# Antibody Fv design against a Bacillota cation transporter

The target is a cation transporter from Bacillota, possibly a single domain of it.

Target sequence: MKKETLEVTGMTCAACAKAVERHVNKVPGVVSANVNLATERLTVEYDETAAGISDIYEAVKKAGYGIREIQKKGRLSYP

Starting Fv, numbered sequentially along each chain: VH: EVKLLESGGGLVKPGGSLKLSCTASGITVSNIHMSWVRQIPEKRLEWVASIYVNGALLYPDSVAGRFTISRDNVRNILYLQMSSLRSEDTALYYCARLSDDDYWGQGTLVTVSS VL: DIVMTQAAFSNPVTLGTSASISCRSTKSLVQSDGKIYFYWYLQKPGQSPQLLIYQVSKRASGVPNRFSSSGSGTDFTLRISRVEAEDVGVYYCAQRHNHLFTFGGGTKLEIK

All structures and changes in binding described here are predicted, not measured.

## Heavy CDR2 and light CDR1

The heavy Y52R mutant is predicted to bind more weakly than the reference, which is the starting design. Heavy Y52, in CDR2, rests against P28 and A50, which lie in separate target loops. With arginine there is no reliable pose, suggesting that a flexible, charged side chain is a poor substitute for an aromatic ring on this nonpolar patch.

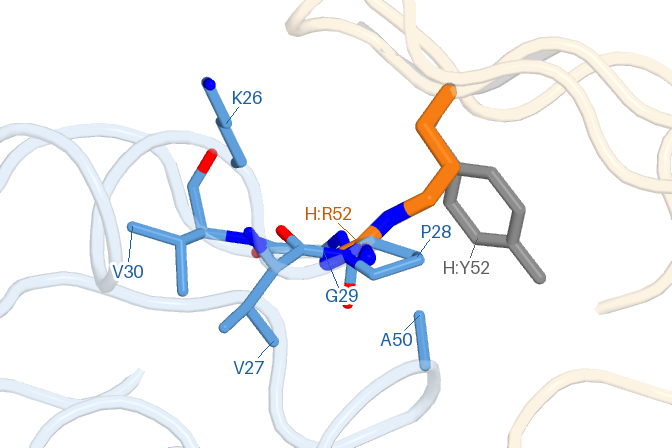
Heavy Y52R overlaid on the earlier pose near target P28 and A50, with the old side chain gray, the new one orange and target residues blue. Only one of the repeated predictions is pictured each time, with dashes for its possible hydrogen bonds; the discussion ignores those that don't recur across predictions.

The light Y37V mutant is predicted to engage the target about as strongly as the reference. The CDR1 tyrosine only grazes target E48, T49, A51 and G52, and valine makes no consistent contact. The ring seems to contribute little, and the reference is unchanged.

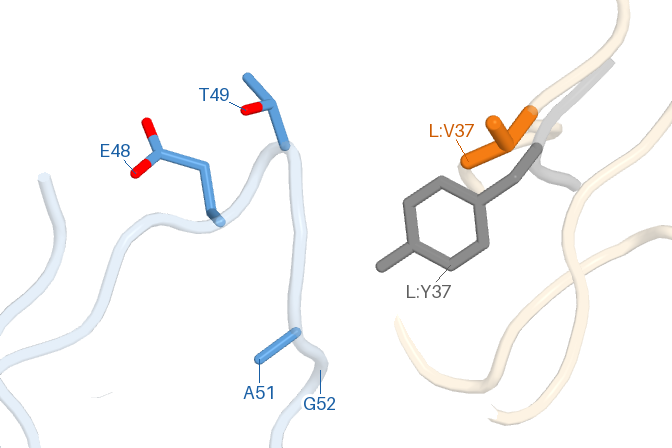
Light Y37V with target E48, T49, A51 and G52.

Predicted binding after heavy N54R is worse than that of the reference. Heavy N54, in CDR2, hydrogen-bonds to the target backbone at N25, V27 and V30, where a helix gives way to a loop. The arginine mutant has no dependable pose, probably because its long side chain cannot reproduce the amide's close-range bonds.

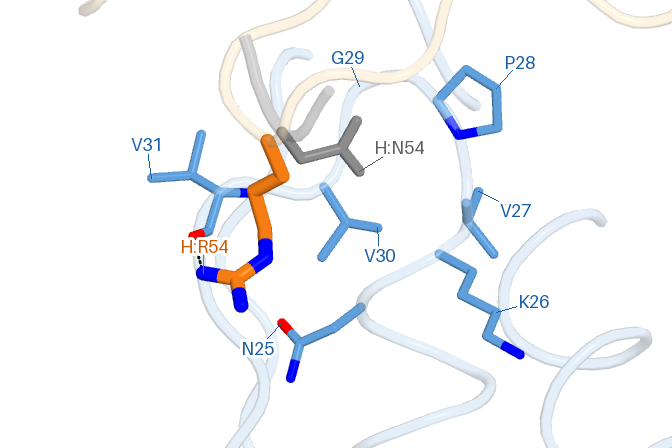
Heavy N54R beside target residues N25 to V31.

Adding heavy V53I is expected to make binding much tighter. Valine at this CDR2 position has no lasting target contact, whereas isoleucine, one carbon larger, reaches target G29 and the strand residue V31. Heavy N54 also gains contact with target P28 and a hydrogen bond to the G29 backbone, and heavy H33 settles against target T49. The added nonpolar bulk appears to seat the surrounding residues more snugly. This mutant becomes the reference.

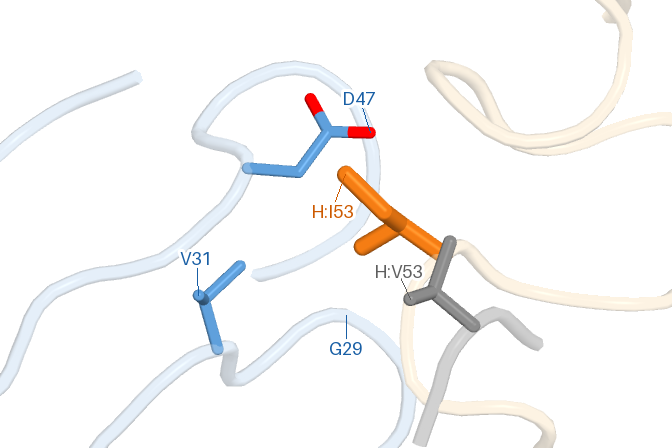
Heavy V53I with target G29, V31 and D47.

The light D33N mutant is predicted to bind far more weakly than the reference. Light D33, in CDR1, lies against target I53 and S54 at the start of a helix, and the asparagine mutant cannot be placed with confidence. The side chains are similar in size, so charge may be what matters: a carboxylate often suits the partially positive amino end of a helix.

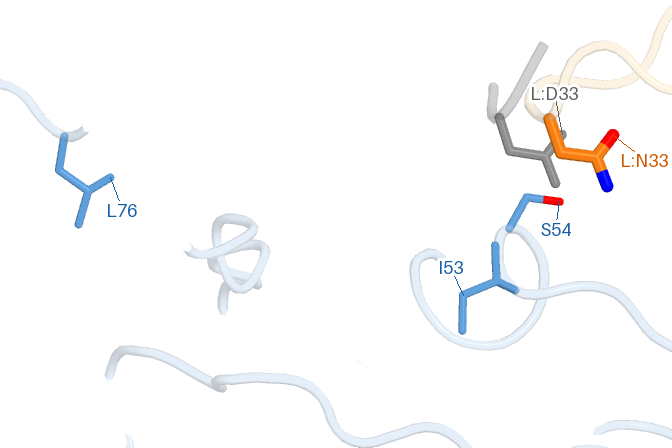
Light D33N with target I53, S54 and L76.

The heavy A56L mutant is modelled as engaging the target less strongly than the reference. Like alanine, leucine at this CDR2 position touches target P28. However, heavy N54 loses its bonds to the target backbone at N25 and V27, while heavy I53 trades target G29 for D47. The bulkier residue probably nudges CDR2 out of place, and a new contact between heavy S99 and target T49 does not compensate.

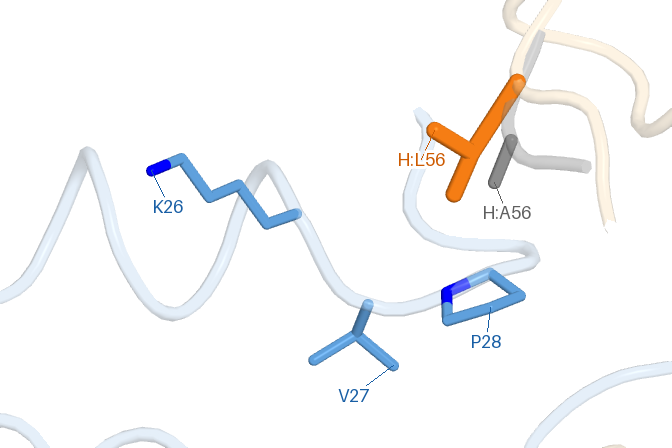
Heavy A56L with target K26, V27 and P28.

## The CDR3 loops and their neighbours

Computed binding after heavy S99N is worse than that of the reference. The CDR3 serine only brushes target T49, while asparagine sits more fully against it, and light D33 gains a hydrogen bond to the target S54 backbone. These added contacts do not explain the decline.

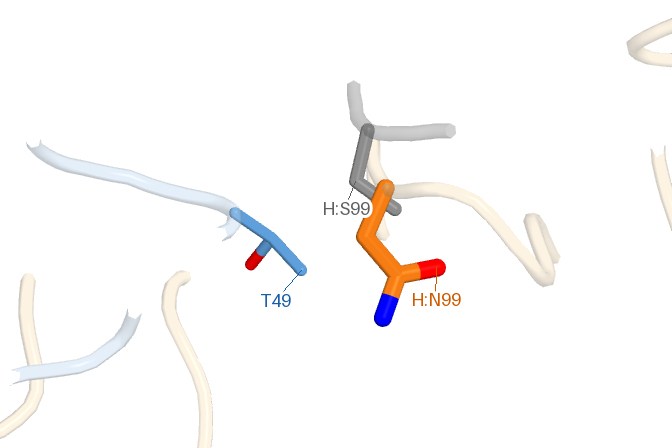
Heavy S99N with target T49.

Adding heavy N54Y is expected to make binding much weaker. In the reference, the asparagine bonds to the target backbone at N25, V27, G29 and V30 while nestling against P28, G29 and V30. Tyrosine gives no trustworthy pose, and its ring is probably too large for this tight turn.

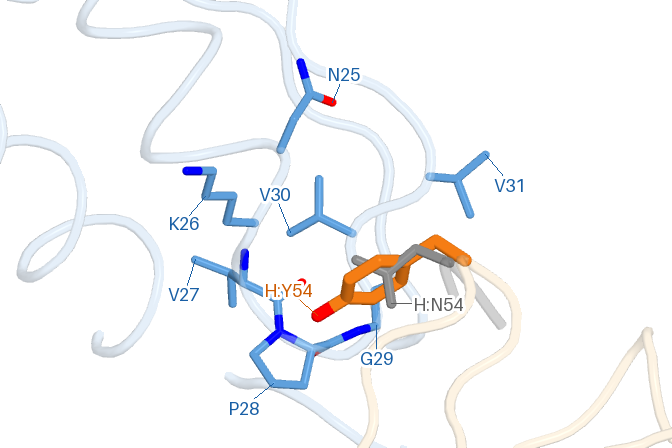
Heavy N54Y overlaid on the earlier pose beside target N25 to V31.

The light R96K mutant is computed to bind far more weakly than the reference. Light R96, in CDR3, hydrogen-bonds to the target T49 backbone and leans on A50. Lysine bonds to the backbone of both but no longer lies against A50. Heavy I53 and N54 also lose their packing with target G29, and the isoleucine picks up D47. Positive charge alone seems insufficient, so arginine's broad, flat guanidinium group may help set the binding geometry.

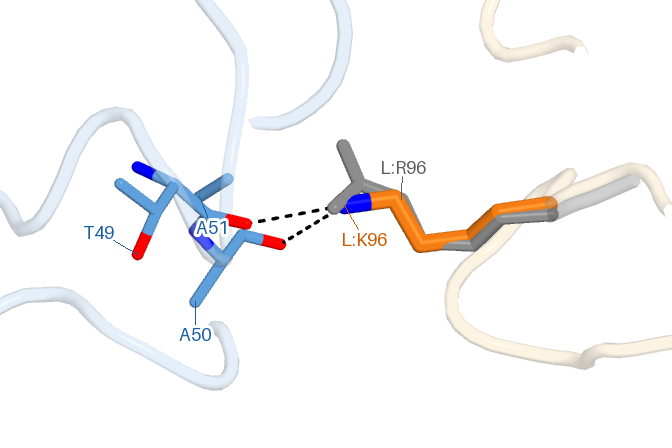
Light R96K with target T49, A50 and A51.

The light R96N mutant is predicted to engage the target much less strongly than the reference, and no convincing pose emerges. Asparagine can donate hydrogen bonds, but it is probably too short to reach target T49 and A50 as arginine does.

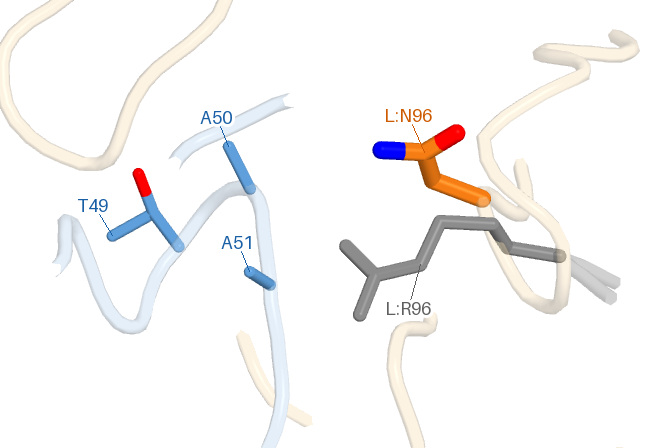
Light R96N with target T49, A50 and A51.

Modelled binding after heavy N54D is far worse than that of the reference, and the pose is uncertain. Aspartate keeps asparagine's shape but cannot ordinarily donate hydrogen bonds. It would likely bring a negative charge up against the target's backbone carbonyls, so the right size is apparently not enough.

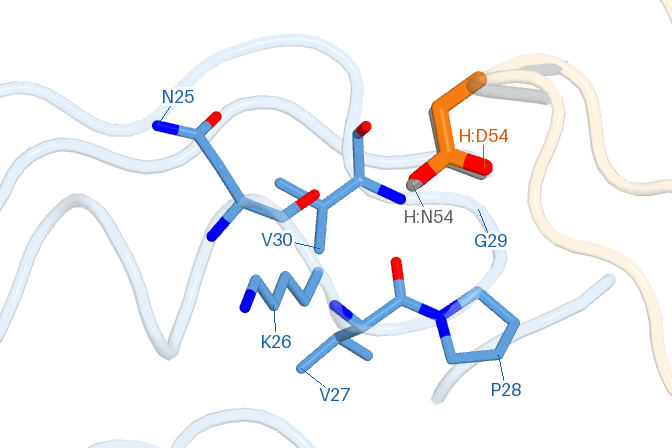
Heavy N54D overlaid on the earlier pose beside target N25 to V30.

Adding light R96M is expected to make binding much weaker, and it leaves the complex without a reliable pose. Methionine is long and flexible but has no donor for the target T49 backbone. Together with lysine and asparagine, it suggests that the position needs arginine's combination of reach, shape and hydrogen bonding.

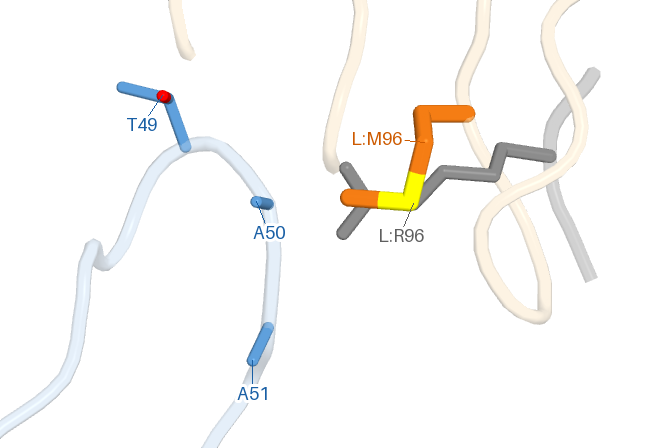
Light R96M with target T49, A50 and A51.

## The rims of the two target loops

The light Q31D mutant is predicted to bind more weakly than the reference. The CDR1 glutamine only skims target S54, whereas aspartate hydrogen-bonds to it. Meanwhile light D33 loses contact with target I53, and heavy I53 shifts from target G29 to D47. The new bond seems to cost packing elsewhere, perhaps because the new carboxylate repels light D33.

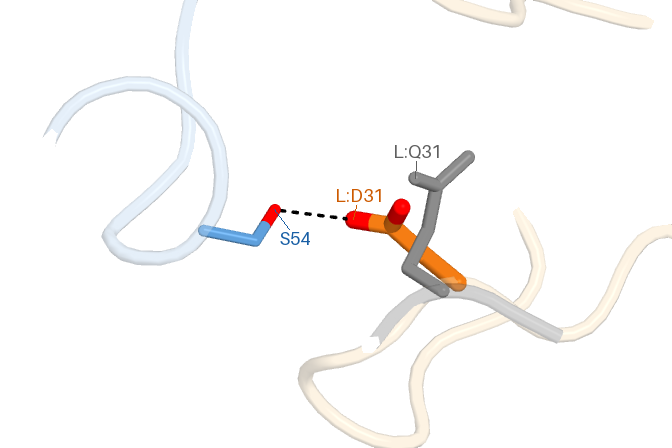
Light Q31D with target S54.

The heavy N54H mutant is computed to engage the target far less strongly than the reference and has no dependable pose. Histidine can donate a hydrogen bond, but its ring probably cannot match the amide's fit to the target backbone from N25 to V30. Arginine, tyrosine, aspartate and histidine all point to a need for a small, neutral donor.

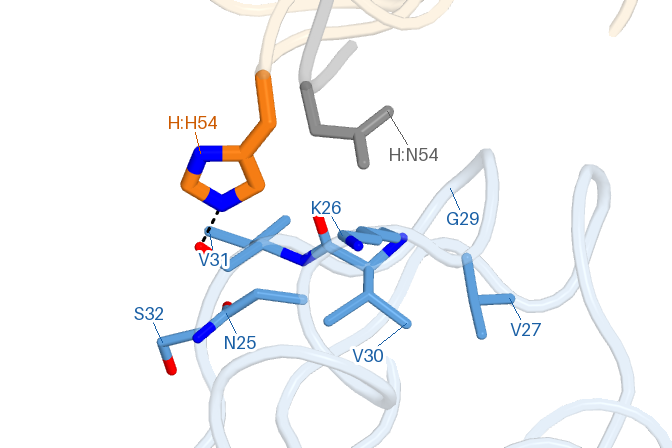
Heavy N54H with target N25, K26, V27 and G29 to S32.

Predicted binding after light H99F is better than that of the reference. The CDR3 histidine bonds to the target backbone at P28 and A50 and touches P28 and D55. Phenylalanine gives up those bonds, keeps both contacts and adds target V27 and A51. This largely nonpolar gap between the loops seems to reward a hydrophobic ring more than a polar one. The mutant, which also carries heavy V53I, becomes the reference.

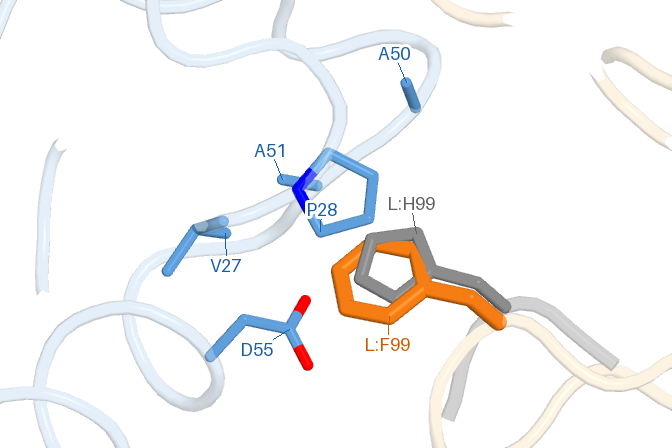
Light H99F with target V27, P28, A50, A51 and D55.

Adding light R96N to this new reference is expected to make binding much weaker. Here the arginine bonds to the target A50 backbone, while asparagine makes no sustained contact. This agrees with the earlier inference about reach, and the nearby phenylalanine does not make the arginine dispensable.

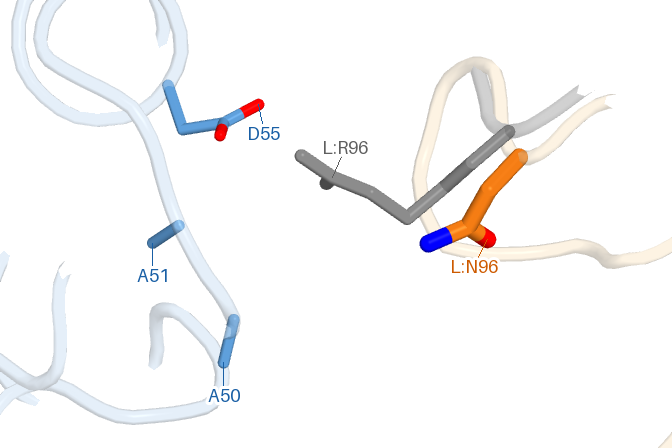
Light R96N with target A50, A51 and D55.

## The interface as a whole

The best design is heavy V53I + light H99F. It is predicted to bind far better than the starting design, with moderate confidence in the modelled interface.

Final sequence: VH: EVKLLESGGGLVKPGGSLKLSCTASGITVSNIHMSWVRQIPEKRLEWVASIYINGALLYPDSVAGRFTISRDNVRNILYLQMSSLRSEDTALYYCARLSDDDYWGQGTLVTVSS VL: DIVMTQAAFSNPVTLGTSASISCRSTKSLVQSDGKIYFYWYLQKPGQSPQLLIYQVSKRASGVPNRFSSSGSGTDFTLRISRVEAEDVGVYYCAQRHNFLFTFGGGTKLEIK

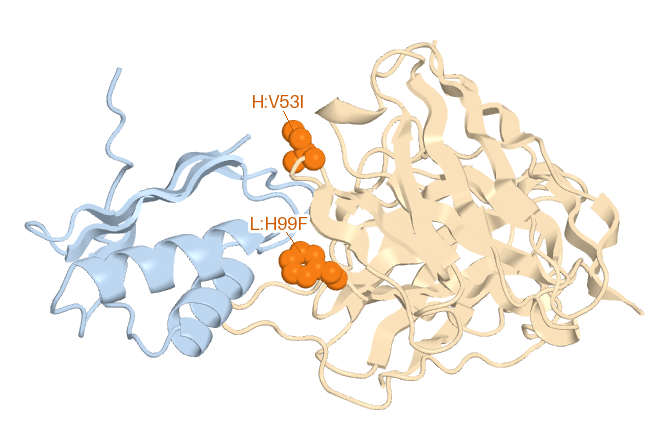
The final complex, with the target pale blue, the binder pale orange and side chains that differ from the start as orange spheres.

The predictions favor a binder that covers the target's V27–V30 and D47–G52 loops, pairing nonpolar packing with hydrogen bonds to the backbone. At the first loop, they favor asparagine at heavy 54 for the backbone, isoleucine at heavy 53 for target G29 and V31, and a small residue at heavy 56. Heavy Y52 and light F99 supply aromatic rings that span both loops, with heavy L58 also touching target P28.

At the second loop and the helix after it, they favor arginine at light 96 and aspartate at light 33. Heavy H33 and R97 also contact target T49, though neither is tested by mutation. Light 37 tolerates valine without a predicted gain.

The predictions argue against replacing heavy N54, light R96 or light D33, even with close chemical relatives. They also disfavor arginine at heavy 52, leucine at heavy 56, asparagine at heavy 99 and aspartate at light 31. The last three mutations show that an added contact or hydrogen bond need not improve predicted binding, particularly when heavy CDR2 loses its fit around target G29.